# Mutating a minibinder against an MSMEG_0570 family protein

The target was an MSMEG_0570 family nitrogen starvation response protein from Actinomycetes.

Target sequence: MPEMTMTVRWPDGREQECYSPSLVLHDYLAPGSYPVAEFERRSLQALEVASARVKEKFGFACTSAAATAAQIRHAAARYAPADAVTVVRLWPPLPGAAR

Starting binder: SLSQKILRRFARILLEIVKEMEPLEKDEDAMFLFSVIKHELRNIKYPSSSFLISVVRALLNYLQFKKEAGEEHPIYDRAHIIISRILKILEENN

This is the structural model for those sequences.
């Protein structure tokens, strides 16, 4: 599973690149528009699931996943929960999905 | 305590070991572990002994997992020796 990035456009037009250590974000998000609160919820859930599996299996706390979660929480706090945030891109695509 | 030059050298060695093992791996959890460790080792300017111990222990757990699964490769044997030696040095100076 390669690393991935997510490109997010916040309600005021600011773009942000979010790092994920795995393709797990694809399980929770797709390109498109979300309420800020829903985007935040889905993003944090994805990062928590992946981090918990690695910690349970190998005993390693994923500080980079925690850093991305904090980055998203901090950015989301600038906007109203119902404002629209756009997931512009999830890269790389899931194998076989980019047809 | 260990100098920052020594700690950064250990971080570099561990990064190279992960890079060698990663292409052999297909397990999603192990690939995730390697991605996280690679990212953190590449970006850390001042690694602490405790951070490096956490990396070393996770990699030793991974190698034990491969051993119990009957997976053999010369890279795993070399990695085990190097990582175990780094752990001993880190623990003796902590």
């Amino acid at each position: 599973m390669p690393e991935m990035t997510m490109t997010v456009r916040w309600p005021d037009g600011r773009e942000q690149e979010c790092y994920s250590p795995s393709l797990v974000l694809h399980d929770y998000l797709a390109p498109g528009s979300y309420p800020v609160a829903e985007f935040e919820r889905r993003s944090l859930q994805a990062l928590e699931v992946a981090s918990a599996r690695v910690k349970e299996k190998f005993g390693f706390a994923c500080t980079s996943a925690a850093a991305t979660a904090a980055q998203i929480r901090h950015a989301a706090a600038r906007y109203a929960p119902a404002d629209a945030v756009t997931v512009v891109r999830l890269w790389p695509p899931l194998p076989g999905a980019a047809r | 305590s260990l100098s920052q030059k020594i700690l950064r050298r250990f971080a570099r060695i561990l990064l190279e070991i992960v890079k060698e093992m990663e292409p052999l791996e297909k397990d999603e959890d192990a690939m995730f572990l390697f991605s996280v460790i690679k990212h953190e080792l590449r970006n850390i300017k001042y690694p602490s002994s405790s951070f490096l111990i956490s990396v070393v222990r996770a990699l030793l757990n991974y190698l034990q997992f491969k051993k119990e699964a009957g997976e053999e490769h010369p890279i795993y044997d070399r990695a085990h020796i190097i990582i175990s030696r780094i752990l001993k040095i880190l623990e003796e100076n902590n």

All structures and binding effects described here were computed rather than measured.

## The target's Phe58–Phe60 patch and its surroundings

In silico, M31A with F65S lowered affinity relative to the starting binder, the initial reference. The binder's Met31, on helix 2, had rested against target Met1, and its Phe65, on helix 3, against target Lys57. With both shortened, the mutant could not be placed reliably. Lost packing may have been responsible, but neither mutation could be blamed alone.

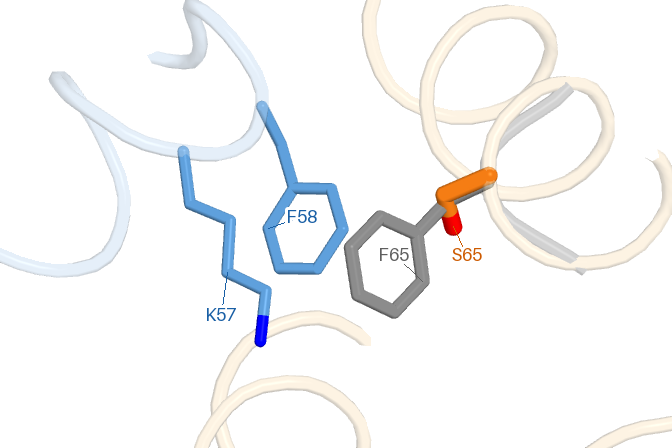
F65S overlaid on the reference pose near target Lys57 and Phe58, with the old side chain gray, the new one orange and target residues blue. The close-ups each come from a single predicted structure, whose polar contacts are dashed; only those that persist from model to model count as bonds in the text.

From what the model said, L33K likely diminished binding. The binder's Leu33 had nestled among target Val54, Phe58 and Phe60, whereas the lysine mutant had no dependable pose. Burying a charge among these nonpolar side chains was probably costly.

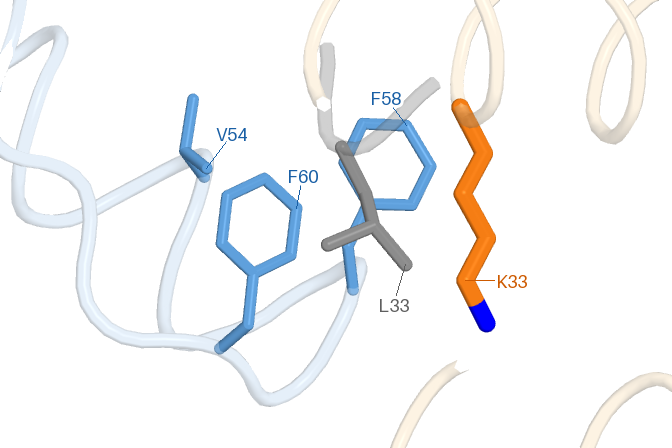
L33K beside target Val54, Phe58 and Phe60.

As a result of S54V, predicted affinity decreased. Ser54, on the binder's helix 3, had only grazed target Phe60, and the mutant's placement was uncertain. So faint a contact did not explain the loss.

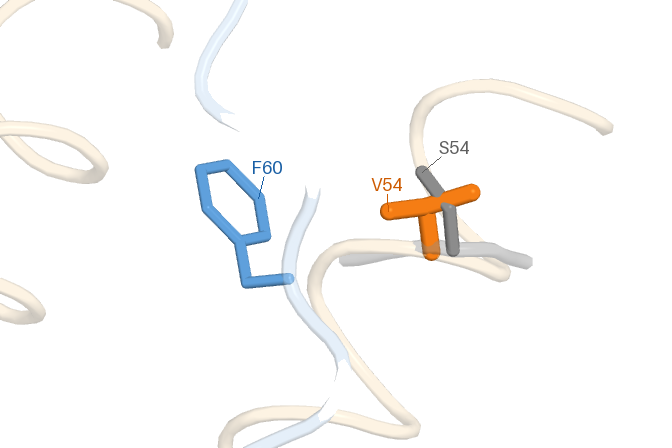
S54V near target Phe60.

S35T was annotated by the model as probably neutral. On the binder's helix 2, Ser35 had touched target Pro21; threonine instead met target Glu3 and hydrogen-bonded to the backbone of target Met1. Neighboring binder residues lost packing against target Met1, Ser51 and Arg53, perhaps cancelling the gain.

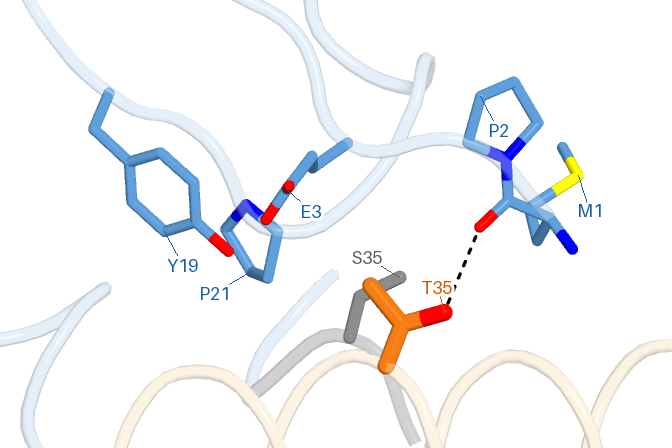
S35T among target Met1, Pro2, Glu3, Tyr19 and Pro21.

In silico, F65L left affinity about the same. The binder's new leucine preserved phenylalanine's contact with target Lys57 and also reached target Phe58, suggesting that an aromatic ring was unnecessary here.

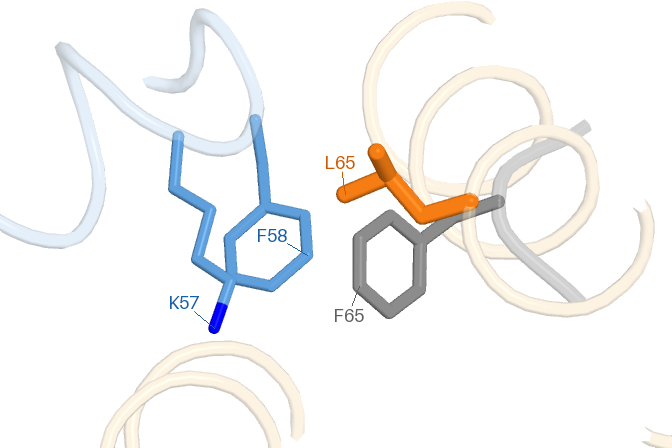
F65L beside target Lys57 and Phe58.

According to the model, F65Q likely had little effect on binding. Glutamine traded packing against target Lys57 for a hydrogen bond to its backbone and touched target Phe58, while binder Ser35 left target Pro21. Position 65 apparently accepted either polar or nonpolar groups. The starting binder remained the reference.

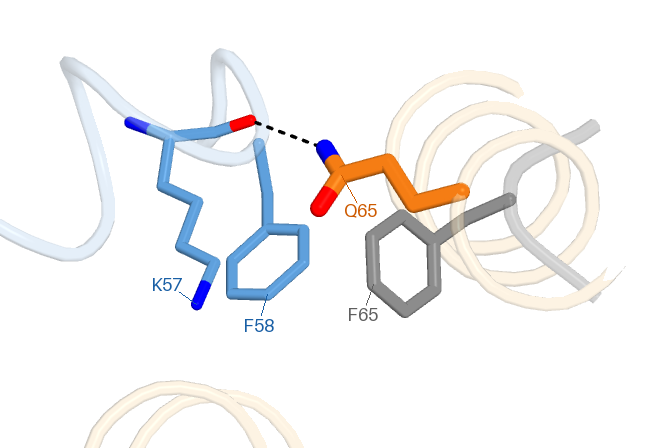
F65Q beside target Lys57 and Phe58.

## The contact face of binder helix 2

With L33M and E40D together, predicted affinity increased greatly, and this mutant became the reference. Binder Met33 kept leucine's partners, target Val54, Phe58 and Phe60. Binder Glu40 had leaned on target Phe60 and hydrogen-bonded to target Thr63 and the Thr63–Ser64 backbone; the shorter Asp40 bonded to Ser64. Elsewhere, binder Ala30 gained target Phe58, while binder Phe32 exchanged target Pro21 for Val24. The helix may have seated better, though the credit could not be divided between the mutations.

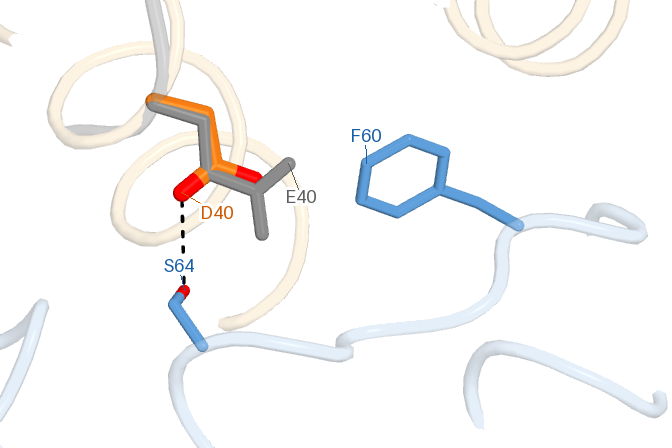
E40D near target Phe60 and Ser64, with the old binder overlaid on the new pose.

The computed verdict on H39R was probably a worse binder. The binder's His39 had lain against target Glu3 and Pro21; arginine touched Glu3 and Tyr19, but formed no salt bridge despite its positive charge. Binder Phe32 also moved from target Val24 back to Pro21, hinting that the longer side chain disturbed the helix's fit.

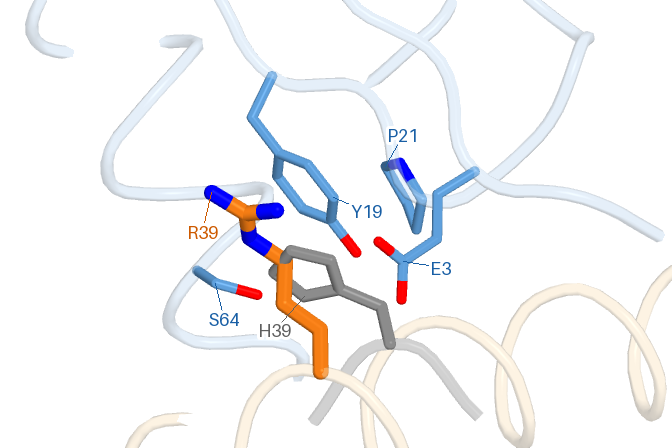
H39R among target Glu3, Tyr19, Pro21 and Ser64.

In silico, M33W lowered affinity sharply. Binder Met33 had fitted against target Val54, Phe58 and Phe60, but tryptophan yielded no trustworthy pose. A site that accommodated leucine and methionine probably lacked room for a rigid double ring.

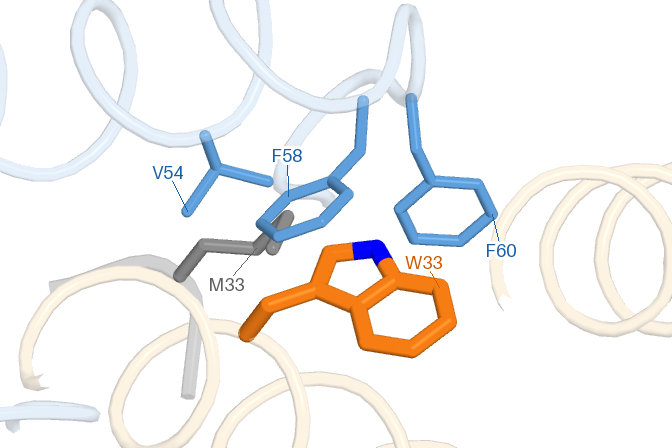
M33W beside target Val54, Phe58 and Phe60.

From what the model said, F32W likely enhanced binding greatly, and it joined L33M and E40D in the reference. Binder Phe32 had contacted target Val24, Ala50, Ser51, Val54 and Cys62. In a shifted pose, Trp32 spanned target Met1, Pro2, Lys57 and Phe58 and hydrogen-bonded to the backbone of Pro21. Tryptophan's broader ring and NH donor may have suited this meeting of the target's N-terminus and helix. Binder Ser35 also gained a hydrogen bond to target Glu3, although binder Asp27 lost its salt bridge to target Lys57.

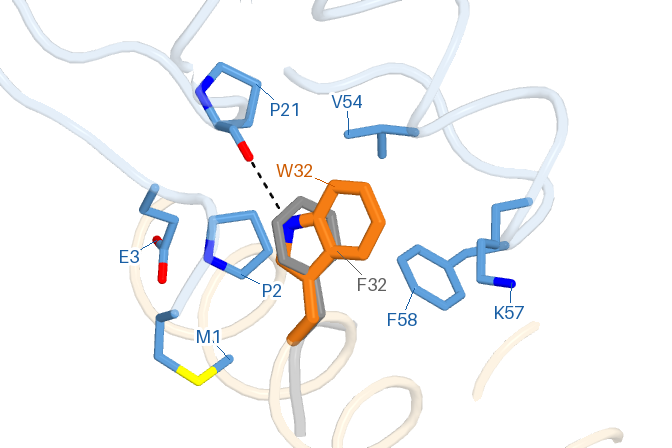
F32W near target Met1, Pro2, Pro21, Lys57 and Phe58, with the old binder overlaid on the new pose.

## Binder helix 3 along target Phe60 to Thr63

As a result of F51R, computed affinity fell steeply. Both Phe51 and Arg51 of the binder rested on target Thr63, and the mutant even added hydrogen bonds from binder Asp40 to that threonine and from binder Ser54 to the target's Ala61 backbone. The contacts left the loss unexplained, although a charge may have been poorly tolerated here.

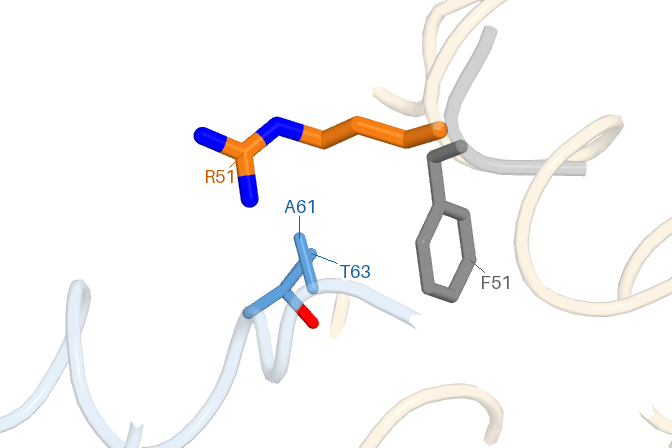
F51R near target Ala61 and Thr63.

S54E was annotated by the model as probably a better binder, and was carried into the reference. Binder Ser54 had simply touched target Phe60. Glutamate kept that contact, formed a salt bridge with target Lys55 and hydrogen-bonded to the backbone of target Ala61; binder Val55 also met Phe60. Length and negative charge plausibly gave access to partners that neither serine nor the earlier valine could fully engage.

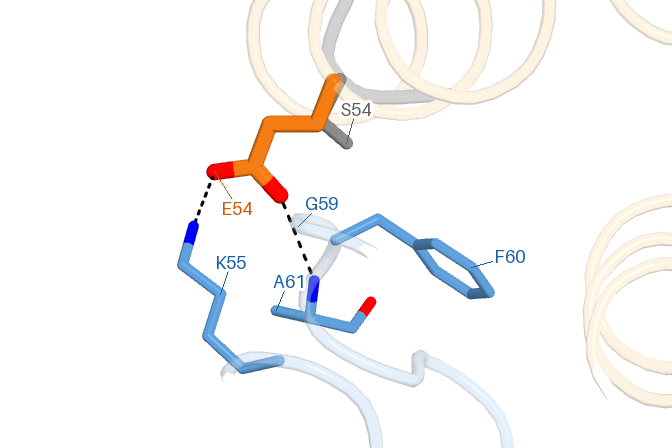
S54E among target Lys55, Gly59, Phe60 and Ala61.

## Nonpolar contacts across the interface

In silico, M31F with I37Q lowered affinity substantially. Binder Met31 had covered target Met1, and binder Ile37 had met target Phe60; the mutant found no convincing placement. Either a rigid ring at 31 or a polar amide at 37 could have spoiled the packing.

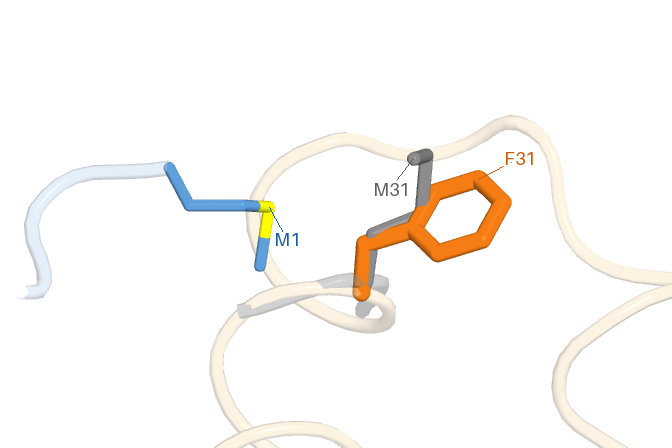
M31F overlaid on the reference pose beside target Met1.

According to the model, M33L with F51D likely diminished binding severely. Binder Met33 had touched only target Phe58 in this reference, and leucine added Phe60. Binder Asp51 kept phenylalanine's contact with target Thr63, but binder Trp32 lost target Lys57. Together with F51R, this suggested a penalty for charge at 51, although M33L could also have contributed.

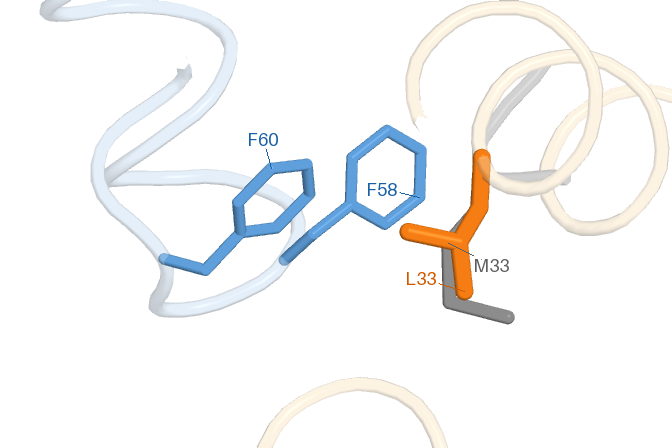
M33L beside target Phe58 and Phe60.

After I44L, predicted affinity held, and the reference was kept. In this binder loop, both isomers touched target Thr63, so the position of the branch seemed unimportant. A new contact between binder His39 and target Ser64 brought no evident benefit.

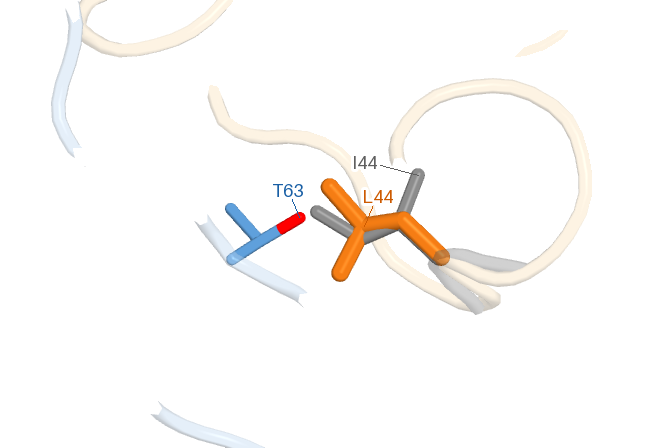
I44L beside target Thr63.

The computed verdict on M33L with V36S was probably a much worse binder. Binder Val36 had spanned target Glu3, Pro21, Phe60 and Cys62; the smaller, polar serine retained only Phe60 and Cys62. Binder Leu33 reached target Val54 and Phe60 in addition to methionine's partner, Phe58. The pose moved, and binder Trp32 lost target Pro2, Lys57 and its hydrogen bond to Pro21. Unseating the tryptophan may have caused the drop, with either mutation or both responsible.

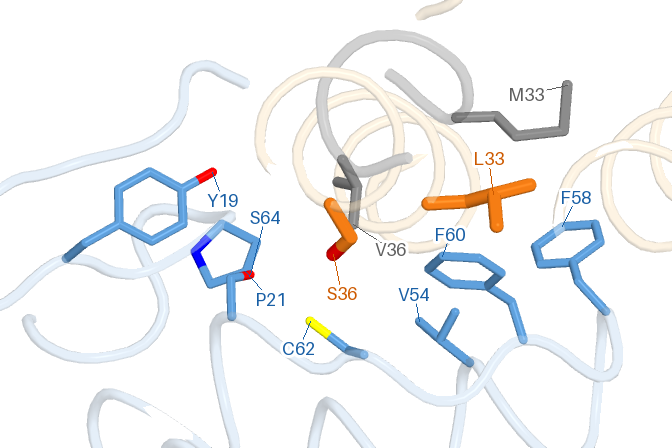
V36S and M33L near target Pro21, Val54, Phe58, Phe60 and Cys62.

## The interface as a whole

The best design carried F32W, L33M, E40D and S54E. It had a confidently modelled interface and was predicted to bind far better than the start.

Final binder: SLSQKILRRFARILLEIVKEMEPLEKDEDAMWMFSVIKHDLRNIKYPSSSFLIEVVRALLNYLQFKKEAGEEHPIYDRAHIIISRILKILEENN

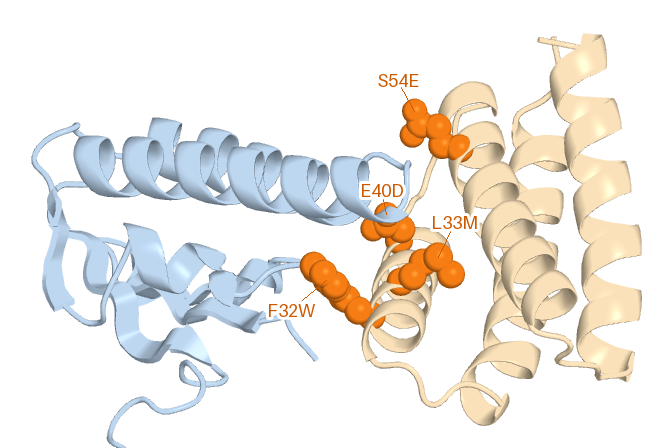
The final complex, with the target pale blue, the binder pale orange and side chains that differ from the start as orange spheres.

The predictions favored a nonpolar face on binder helix 2: tryptophan at 32 linking the target's N-terminus to its Lys57 and Phe58, flexible methionine at 33 against Phe58, and valine at 36 and isoleucine at 37 against Phe60. Acidic binder residues flanked this face, with Asp40 hydrogen-bonding to target Thr63 and Ser64, and Glu54 pairing with target Lys55. Trp32 and Glu54 each had support from a single mutation, whereas Met33 and Asp40 improved the design as a pair, and binder positions 31, 36 and 37 were changed only in double mutants.

The predictions also favored keeping the binder's His39 and Phe51, while positions 35, 44 and 65 tolerated the substitutions tried. They disfavored lysine or tryptophan at 33, arginine at 39 or 51, valine at 54 and, less certainly, aspartate at 51 or polar side chains at 36 and 37.